Biochemist: The target is a Myb/SANT-like domain-containing protein from Pleurotus eryngii, and the binder is a nanobody.
Target sequence: MKGKKAIWMTANDKALLDCLLAQQAAGNQGDNGWKTLVWIVVEGSLKGSEERSKGSHKTATSCRDRFKSLKESFLVVQVLRSLSGFGWDDQQHLVTATDNVWDKYIDKHPSAKKWRKKCNW
Starting nanobody: EVQLVESGGGLVQPGGSLRLSCVGSGRFSFGFSMGWYRQAPGQEPEFLARISIFFGNKYADSVKGRFTISRDLAKSTVYLQMDYLKPEDTAVYYCNAGLFPGGRSAWGQGTQVTVSS

Computed backbone of the complex, before any changes:
């Protein structure tokens, strides 16, 4: 169907990253990013995952785009966890802080709002 | 918690090679920032190499072309292959995990590398 997007469950993200770790260990990640064929391998590892997740098939392009999104999350989480007043919840995989700390930070960094209750990886 | 143990250090002649190992244990995390540093007596710690699925492999200029970082997922191990060793490479070598999902920075105890004729 036109307009239908791939839907990524936590298990799908883990499978994506596990496959990429194996590809990195195999030497398929260089200075300029991943070798082109890596995304075909990742697509294969996610084949059929939409049966549970729903949404469209996780194509090589969808896998690459999801990886970029996960990388953005890692960068933001890395910054937040380095700041005074922020912590990490090991069970929920989310950045923690009091409402006051979040409100002050978001006032200066509006884009951070989406991370306030976002479960990551 | 993640615990890191380095091994593979020792005495080697100039021009020789060593492979250092960093074995991780405890709660598993993605391999976002695993790295190697070294420190000689009276000097500041020096970054050597880092492996990350998000940012790839990075090397300090001082070791580029001579040192190679890699990993073996089955053994929960990160390696530093060191070739063409020089007396200036003499130091204690440490592995480090940067940020983990579910954890904080972790360092190993270090392994001594001595390059001497």
């Amino acid at each position: 169907m036109k307009g239908k997007k791939a839907i990524w469950m936590t298990a799908n993200d883990k499978a994506l990253l596990d496959c990429l770790l194996a590809q990195q260990a195999a030497g398929n990640q260089g200075d300029n990013g991943w070798k082109t064929l890596v995304w075909i391998v990742v697509e294969g590892s996610l084949k059929g995952s939409e049966e549970r997740s729903k949404g469209s098939h996780k194509t090589a392009t969808s896998c690459r785009d999801r990886f970029k999104s996960l990388k953005e999350s890692f960068l933001v989480v890395q910054v937040l966890r380095s700041l005074s007043g922020f912590g990490w919840d090991d069970q929920q995989h989310l950045v923690t802080a009091t409402d006051n700390v979040w409100d002050k930070y978001i006032d200066k960094h509006p884009s951070a709002k989406k991370w306030r209750k976002k479960c990551n990886w | 918690e993640v615990q890191l143990v380095e091994s593979g250090g020792g005495l080697v002649q100039p021009g020789g090679s060593l492979r250092l190992s960093c074995v991780g244990s405890g709660r598993f995390s993605f391999g976002f920032s695993m790295g190697w540093y070294r420190q000689a007596p009276g000097q500041e710690p020096e970054f050597l190499a880092r492996i990350s699925i998000f940012f790839g492999n990075k090397y300090a200029d001082s070791v580029k072309g001579r040192f190679t970082i890699s990993r073996d997922l089955a053994k929960s191990t990160v390696y530093l292959q060191m070739d063409y060793l020089k007396p200036e490479d003499t130091a204690v070598y440490y592995c480090n995990a940067g940020l983990f999902p579910g954890g904080r920075s972790a360092w190993g105890q270090g392994t001594q590398v001595t390059v001497s004729s």
Everything discussed here, structures and outcomes alike, is computed by modelling the complex and judging its interface, not measured. The first design carries Gly31→Ala in CDR1 + Gly103→Val in CDR3. How does it fare?

Structural biologist: It scores level with the starting nanobody, which remains the working design. Gly31 sits only at the edge of the target's Leu21, and Ala31 loses even that. Val103, like the glycine before it, just reaches the target's Arg81. Phe32 of the binder picks up Leu17, but these small additions at the rim probably offer too little to matter.

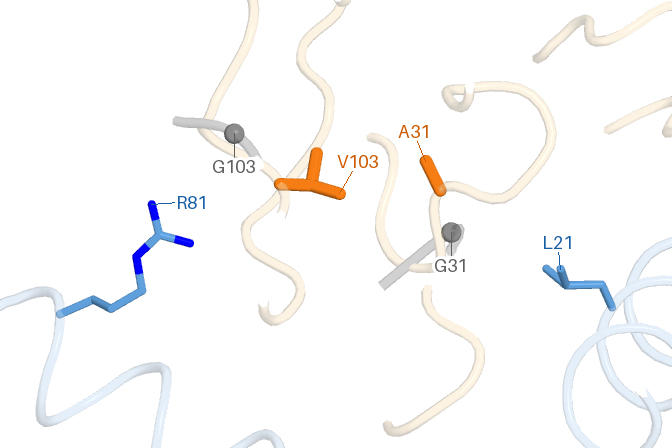
Close-up of Gly31→Ala + Gly103→Val, with the old side chains gray, the new ones orange and the target's Leu21 and Arg81 blue. Throughout, dashed lines are the polar contacts of just the one model drawn; a bond that most other predictions lack is treated as absent in the text.

Biochemist: Next is Phe30→Gly in CDR1 + Leu99→Phe in CDR3. One ring goes and another arrives. What happens?

Structural biologist: Computed binding hardly moves, so neither swap is kept. Phe30 rests on the target's Leu17, and Gly30 has no side chain to do so. Phe99 only grazes Arg81, where Leu99 has no steady contact. Meanwhile the binder's Phe32 settles on Leu17 and Ile53 on Gln24, which may compensate for the lost ring.

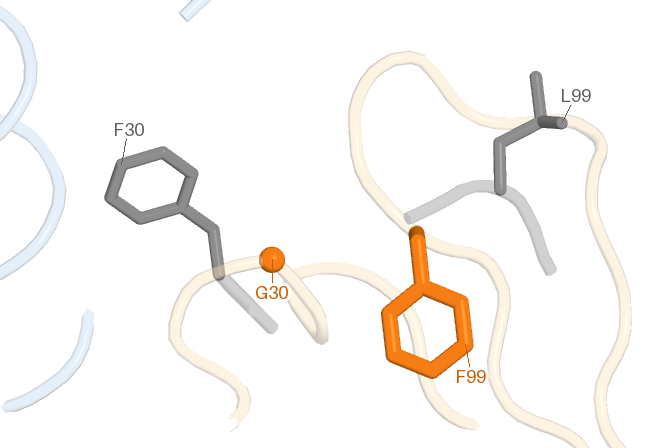
Close-up of Leu99→Phe + Phe30→Gly, with the old binder laid onto the new pose and no target residue close enough to be drawn.

Biochemist: Now two neighbours in CDR2: Phe54→Lys + Phe55→Trp. Where does that land?

Structural biologist: Below the working design, which stands unchanged. Phe54 packs against the target's Phe67, Leu70, Lys71 and Phe74, and its backbone hydrogen-bonds to Lys71. Phe55 covers Lys71, Phe74 and Leu75. In the new model the binder sits differently: Lys54 lies against Trp121, and Trp55 against Asp13, Lys14 and Leu17. Lysine has no ring to fill a greasy site, a likely handicap, though the two swaps can't be separated.

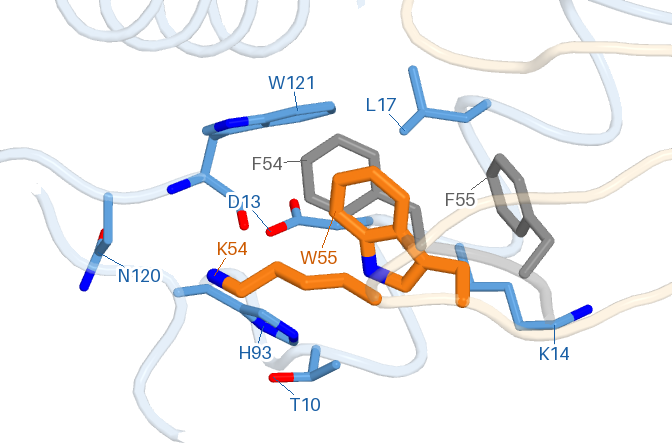
Close-up of Phe54→Lys + Phe55→Trp, with the old binder laid onto the new pose and the target's Thr10, Asp13, Lys14, Leu17, His93, Asn120 and Trp121 drawn.

Biochemist: And Phe28→Ile in CDR1 + Phe54→Glu in CDR2?

Structural biologist: A large predicted loss; the working design holds. The model can't place this binder with confidence, so there are no new contacts to read. Before the change, Phe28 has no steady partner, while Phe54 has its four-residue greasy site and the backbone bond to Lys71. Glutamate, charged and without a ring, is a plausible culprit, but the pairing leaves that unproven.

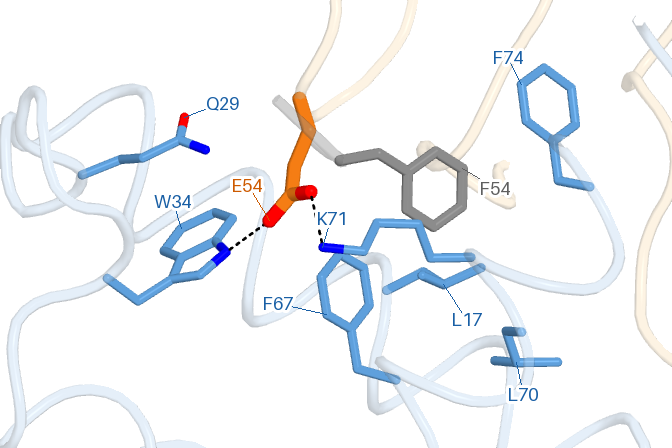
Close-up of Phe54→Glu, with the target's Leu17, Gln29, Trp34, Phe67, Leu70, Lys71 and Phe74 drawn.

Biochemist: The following design keeps position 54 greasy: Phe54→Ile, + Arg104→Lys in CDR3. The second swap preserves a positive charge. How does it do?

Structural biologist: It scores far below the working design, which is retained. Again the prediction yields no trustworthy placement. Arg104 merely skirts the target's Arg81, whereas Phe54 is in the thick of the interface. Isoleucine is greasy but smaller than phenylalanine and not aromatic, so greasiness alone may not be enough here.

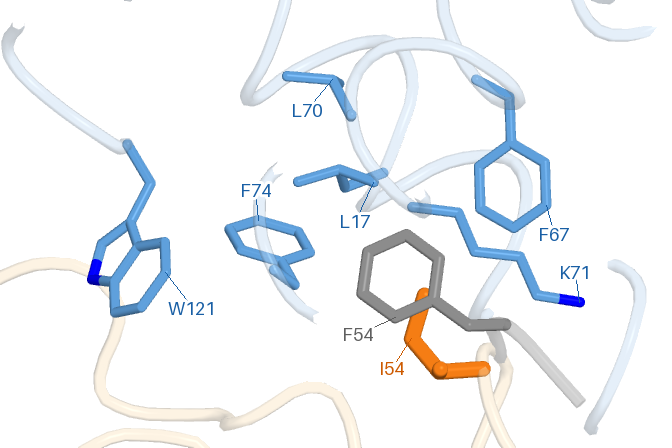
Close-up of Phe54→Ile, with the target's Leu17, Phe67, Leu70, Lys71, Phe74 and Trp121 drawn.

Biochemist: Then a single swap in CDR2, Ile51→Phe. What does it do?

Structural biologist: Computed binding goes up, and Phe51 is carried forward in the new working design. Both side chains pack on the target's Gln24, so the direct contact is little changed. What differs is a shift of the whole binder, which brings Phe32 onto Leu17, Leu73 onto Ala25 and Pro101 onto His93. The gain may owe more to those contacts than to the new ring itself.

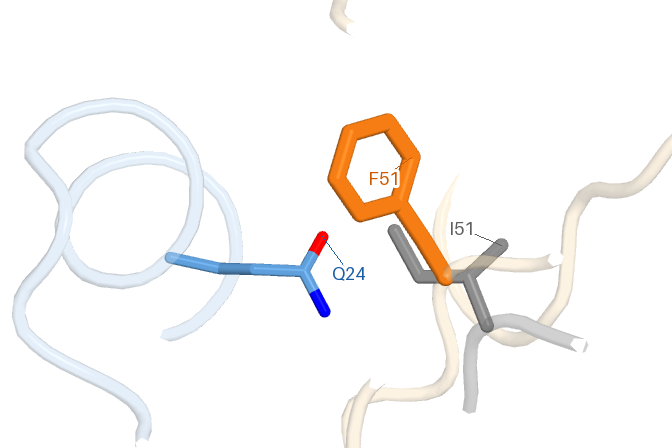
Close-up of Ile51→Phe, with the target's Gln24 drawn.

Biochemist: Another lone swap, this time in CDR1: Phe28→Tyr adds a hydroxyl to the ring. The result?

Structural biologist: No real change, and Phe28 stays. In the working design Phe28 leans on the target's Lys14; Tyr28 leans on Trp121 instead, and Pro101 gains Asn120. One modest contact seems to be traded for another.

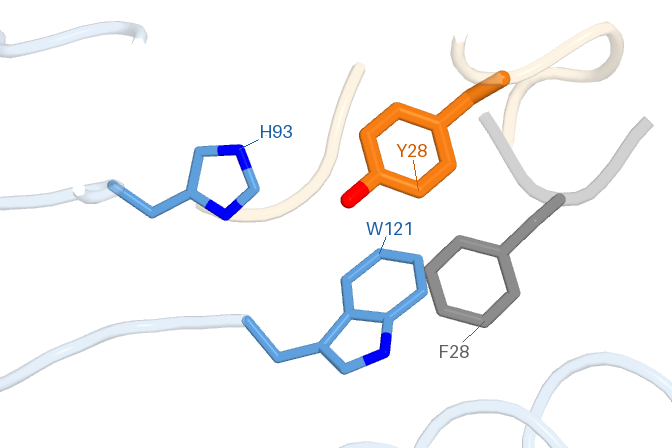
Close-up of Phe28→Tyr, with the old binder laid onto the new pose and the target's His93 and Trp121 drawn.

Biochemist: What of two larger greasy side chains, Gly31→Ile in CDR1 + Gly103→Leu in CDR3?

Structural biologist: This design draws even with the working one and isn't adopted. The glycines only skim the target, Gly31 at Leu21 and Gly103 at Phe74, Gln78 and Arg81, yet neither replacement finds a steady partner. The pose shifts: Phe32 gains Phe74 and Phe100 gains Leu17, while Phe51 loses Gln24, Leu73 loses Ala25 and the backbone bond from Ser52 to Gln29 goes. Gains and losses appear to cancel.

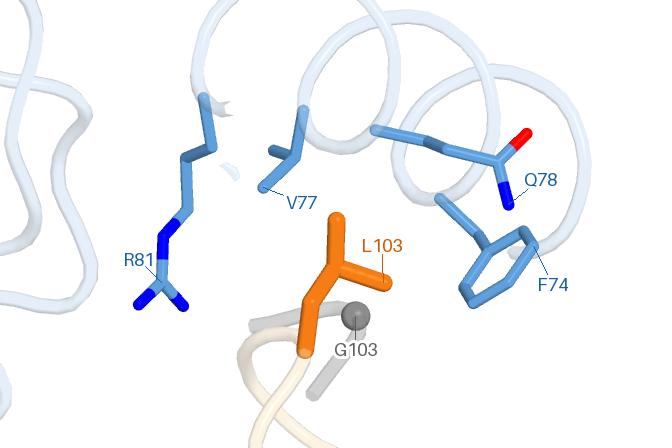
Close-up of Gly103→Leu, with the target's Phe74, Val77, Gln78 and Arg81 drawn.

Biochemist: Consider Ile53→Arg in CDR2 + Gly103→Ser in CDR3. How does the charge fare?

Structural biologist: Far below the working design, so both swaps are dropped. Ile53 packs on the target's Leu17, Leu21 and Trp34, with a backbone hydrogen bond to Gln29. With Arg53 the binder takes another pose, where the arginine forms a salt bridge with Asp90 but also lies near Arg81, a like charge. Ser103 makes its own backbone bond to Gln29. A charged side chain is probably a poor stand-in on such a greasy surface.

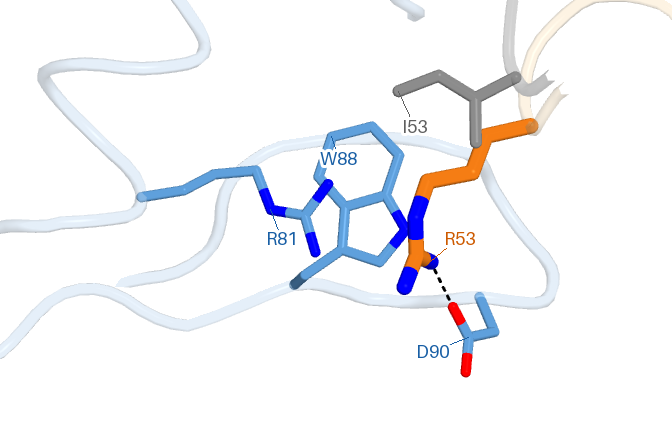
Close-up of Ile53→Arg, with the old binder laid onto the new pose and the target's Arg81, Trp88 and Asp90 drawn.

Biochemist: Next come Phe32→Tyr in CDR1 + Gly102→Asp in CDR3, both adding polar groups. What is the outcome?

Structural biologist: A predicted gain, and both swaps join the working design. Phe32 packs on the target's Leu17 and Trp121; Tyr32 keeps Leu17, adds Asp18 and Leu21, and hydrogen-bonds to Asp18. Asp102 retains the glycine's backbone bond to Arg81, then adds a salt bridge to it and packing on Trp88. Some contacts elsewhere disappear, including Phe51 on Gln24. Opposite charges plausibly help at Arg81, but the credit has to be shared.

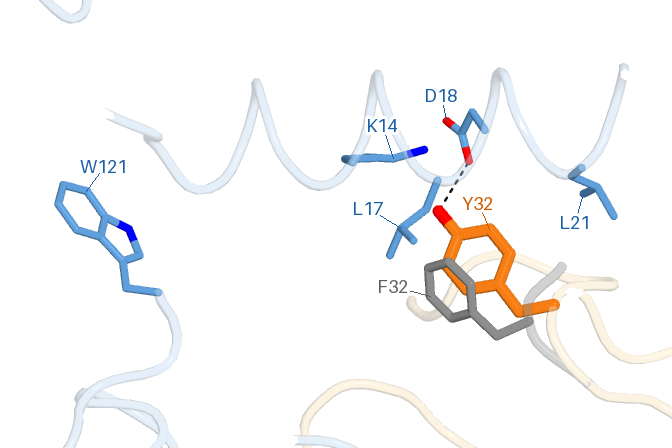
Close-up of Phe32→Tyr, with the target's Lys14, Leu17, Asp18, Leu21 and Trp121 drawn.

Biochemist: And Ser52→Tyr in CDR2 + Arg104→Asp in CDR3?

Structural biologist: Computed binding drops sharply; the working design stays put. Ser52 contributes a backbone hydrogen bond to the target's Gln24, and Tyr52 has no steady contact at all. Arg104 packs on Arg81 despite the matching charge, but Asp104 doesn't reach it steadily. Ile53 also loses Leu17 and Gln24. Tyrosine may simply be too bulky at position 52, though the contacts can't divide the blame.

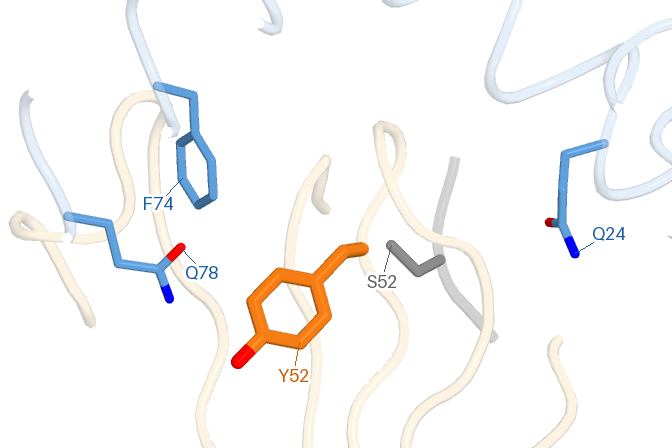
Close-up of Ser52→Tyr, with the target's Gln24, Phe74 and Gln78 drawn.

Biochemist: Then a pair of trims in CDR2, Ile53→Val + Phe54→Leu. Both stay greasy. Does that work?

Structural biologist: The design scores far below, and neither swap is kept. Val53 holds on to the target's Leu21 and Trp34 and the backbone bond to Gln29, and gains Leu20 and Phe67, but loses Leu17 and Gln24. Leu54 still touches Phe67 and Phe74 and keeps its backbone bond to Lys71, yet no longer packs on Leu17 or Lys71. Lost bulk is a reasonable explanation, although the drop looks steep for so few lost contacts.

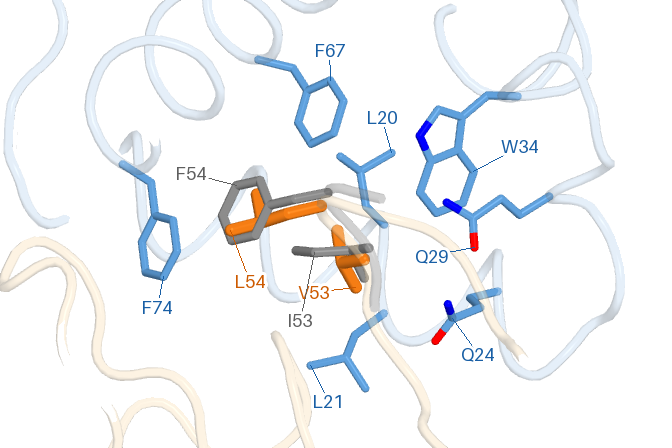
Close-up of Ile53→Val + Phe54→Leu, with the target's Leu20, Leu21, Gln24, Gln29, Trp34, Phe67 and Phe74 drawn.

Biochemist: What about Phe51→Gln in CDR2 + Phe100→Trp in CDR3?

Structural biologist: This one scores above, and becomes the working design with both swaps. Phe51 has by now drifted to the edge of the target's Gln24, and Gln51 packs on it properly. Trp100 keeps Leu17 and Phe74, gives up Leu70, and adds Asp13 and Lys14. Ser33 gains Phe74, while Arg71 loses its hydrogen bond to Gln24. A polar partner for Gln24 and a larger ring at 100 both make sense, but nothing isolates either.

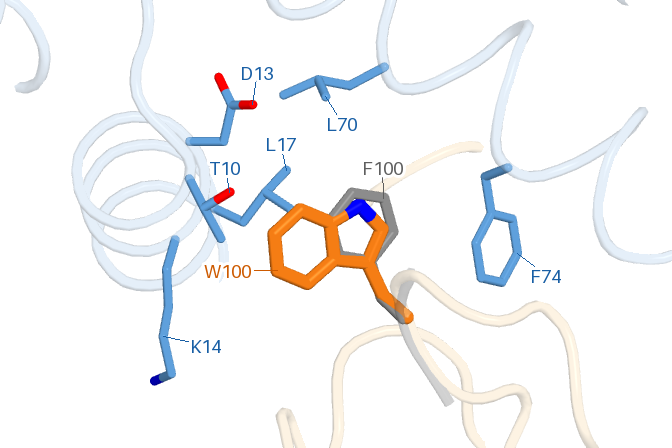
Close-up of Phe100→Trp, with the target's Thr10, Asp13, Lys14, Leu17, Leu70 and Phe74 drawn.

Biochemist: Now Phe54→Glu in CDR2 + Arg104→Asp in CDR3, two acidic side chains. How do they score?

Structural biologist: Below the working design, which is unaltered. Glu54 keeps its backbone bond to the target's Lys71 and packs on Lys71 and Phe74, but loses Leu17, Phe67 and Leu70. Asp104 replaces a like-charge clash with a salt bridge to Arg81. That new bridge evidently doesn't offset the rest, and the missing ring at 54 is the likelier cost.

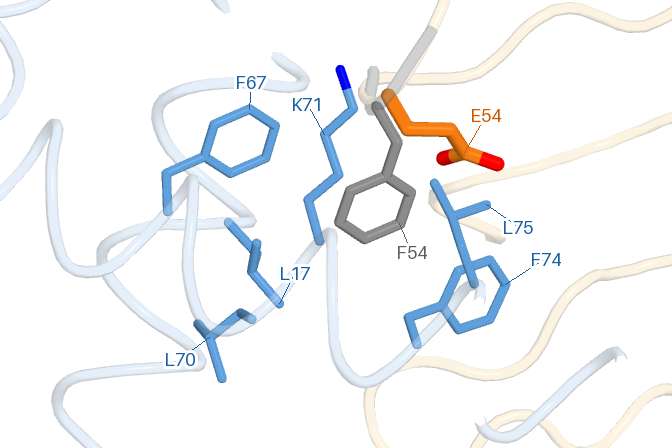
Close-up of Phe54→Glu, with the target's Leu17, Phe67, Leu70, Lys71, Phe74 and Leu75 drawn.

Biochemist: And Ile53→Val in CDR2 + Pro101→Phe in CDR3?

Structural biologist: A large predicted loss, so Ile53 and Pro101 remain. Val53 keeps the target's Leu20, Leu21 and Trp34 and the backbone bond to Gln29, but gives up Leu17 and Gln24. Pro101 packs on Trp88 and His93; Phe101, though bigger, only brushes Leu70, Ser73, Val77 and Trp88. Valine's smaller size may hurt, as may the poorly settled phenylalanine.

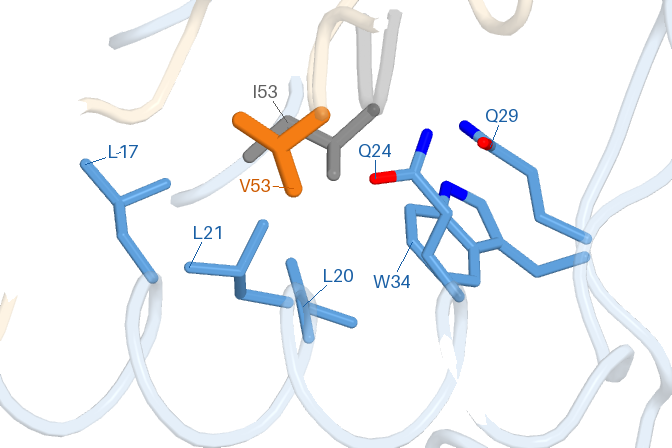
Close-up of Ile53→Val, with the target's Leu17, Leu20, Leu21, Gln24, Gln29 and Trp34 drawn.

Biochemist: Consider two adjacent swaps in CDR3, Gly98→Ile + Leu99→Ser. What changes?

Structural biologist: Almost nothing in the score, and the working design is kept. Ile98 packs on the target's Phe74 and Gln78, which Gly98 only skims. Ser99, like Leu99, stays at the margin of Phe74. The contacts don't explain why the added packing brings no gain.

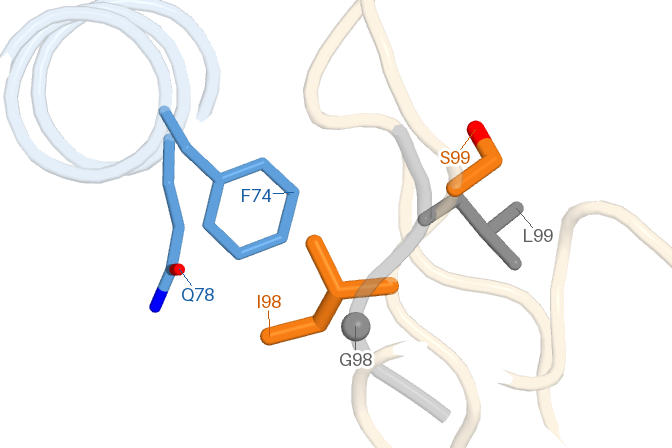
Close-up of Gly98→Ile + Leu99→Ser, with the target's Phe74 and Gln78 drawn.

Biochemist: Which design stands highest overall?

Structural biologist: The one with Phe32→Tyr, Ile51→Gln (by way of Phe), Phe100→Trp and Gly102→Asp. It scores far above the start, and its modelled interface is confident.
Final nanobody: EVQLVESGGGLVQPGGSLRLSCVGSGRFSFGYSMGWYRQAPGQEPEFLARQSIFFGNKYADSVKGRFTISRDLAKSTVYLQMDYLKPEDTAVYYCNAGLWPDGRSAWGQGTQVTVSS

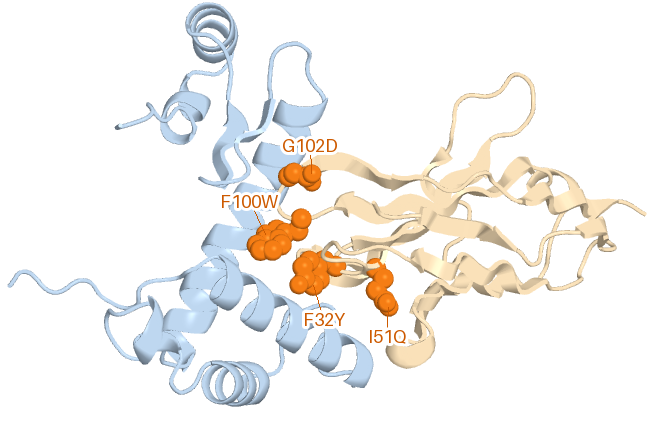
The whole final complex, with the target pale blue, the binder pale orange and the side chains that differ from the start shown as orange spheres.

Biochemist: So what does this target want from a binder?

Structural biologist: The predictions favor a greasy, well-filled core with polar contacts around it. Position 54 wants phenylalanine, against the target's Leu17, Phe67, Leu70, Lys71 and Phe74: lysine, glutamate, isoleucine and leucine all score lower, though always alongside another swap. Position 53 favors isoleucine, on Leu17, Leu20, Leu21, Gln24 and Trp34; arginine and valine both fall well short, again in pairs.

Around that core, Tyr32 suits Leu17 and Asp18, Trp100 suits Leu17 and Phe74, and Asp102 suits the neighbourhood of Arg81 and Trp88, though its salt bridge to Arg81 is absent from the final model. Gln51 matches Gln24. Each of these arrives with a partner, so its own share is uncertain. Ser52 and Pro101 look worth keeping, on the evidence of one paired design each.

Avoid charge or lost bulk at 53 and 54, and expect little from small changes at the rim, such as 31 or 99. Position 104 stays open: arginine sits near the like-charged Arg81, but its replacements appear only in designs that also disturb position 52 or 54.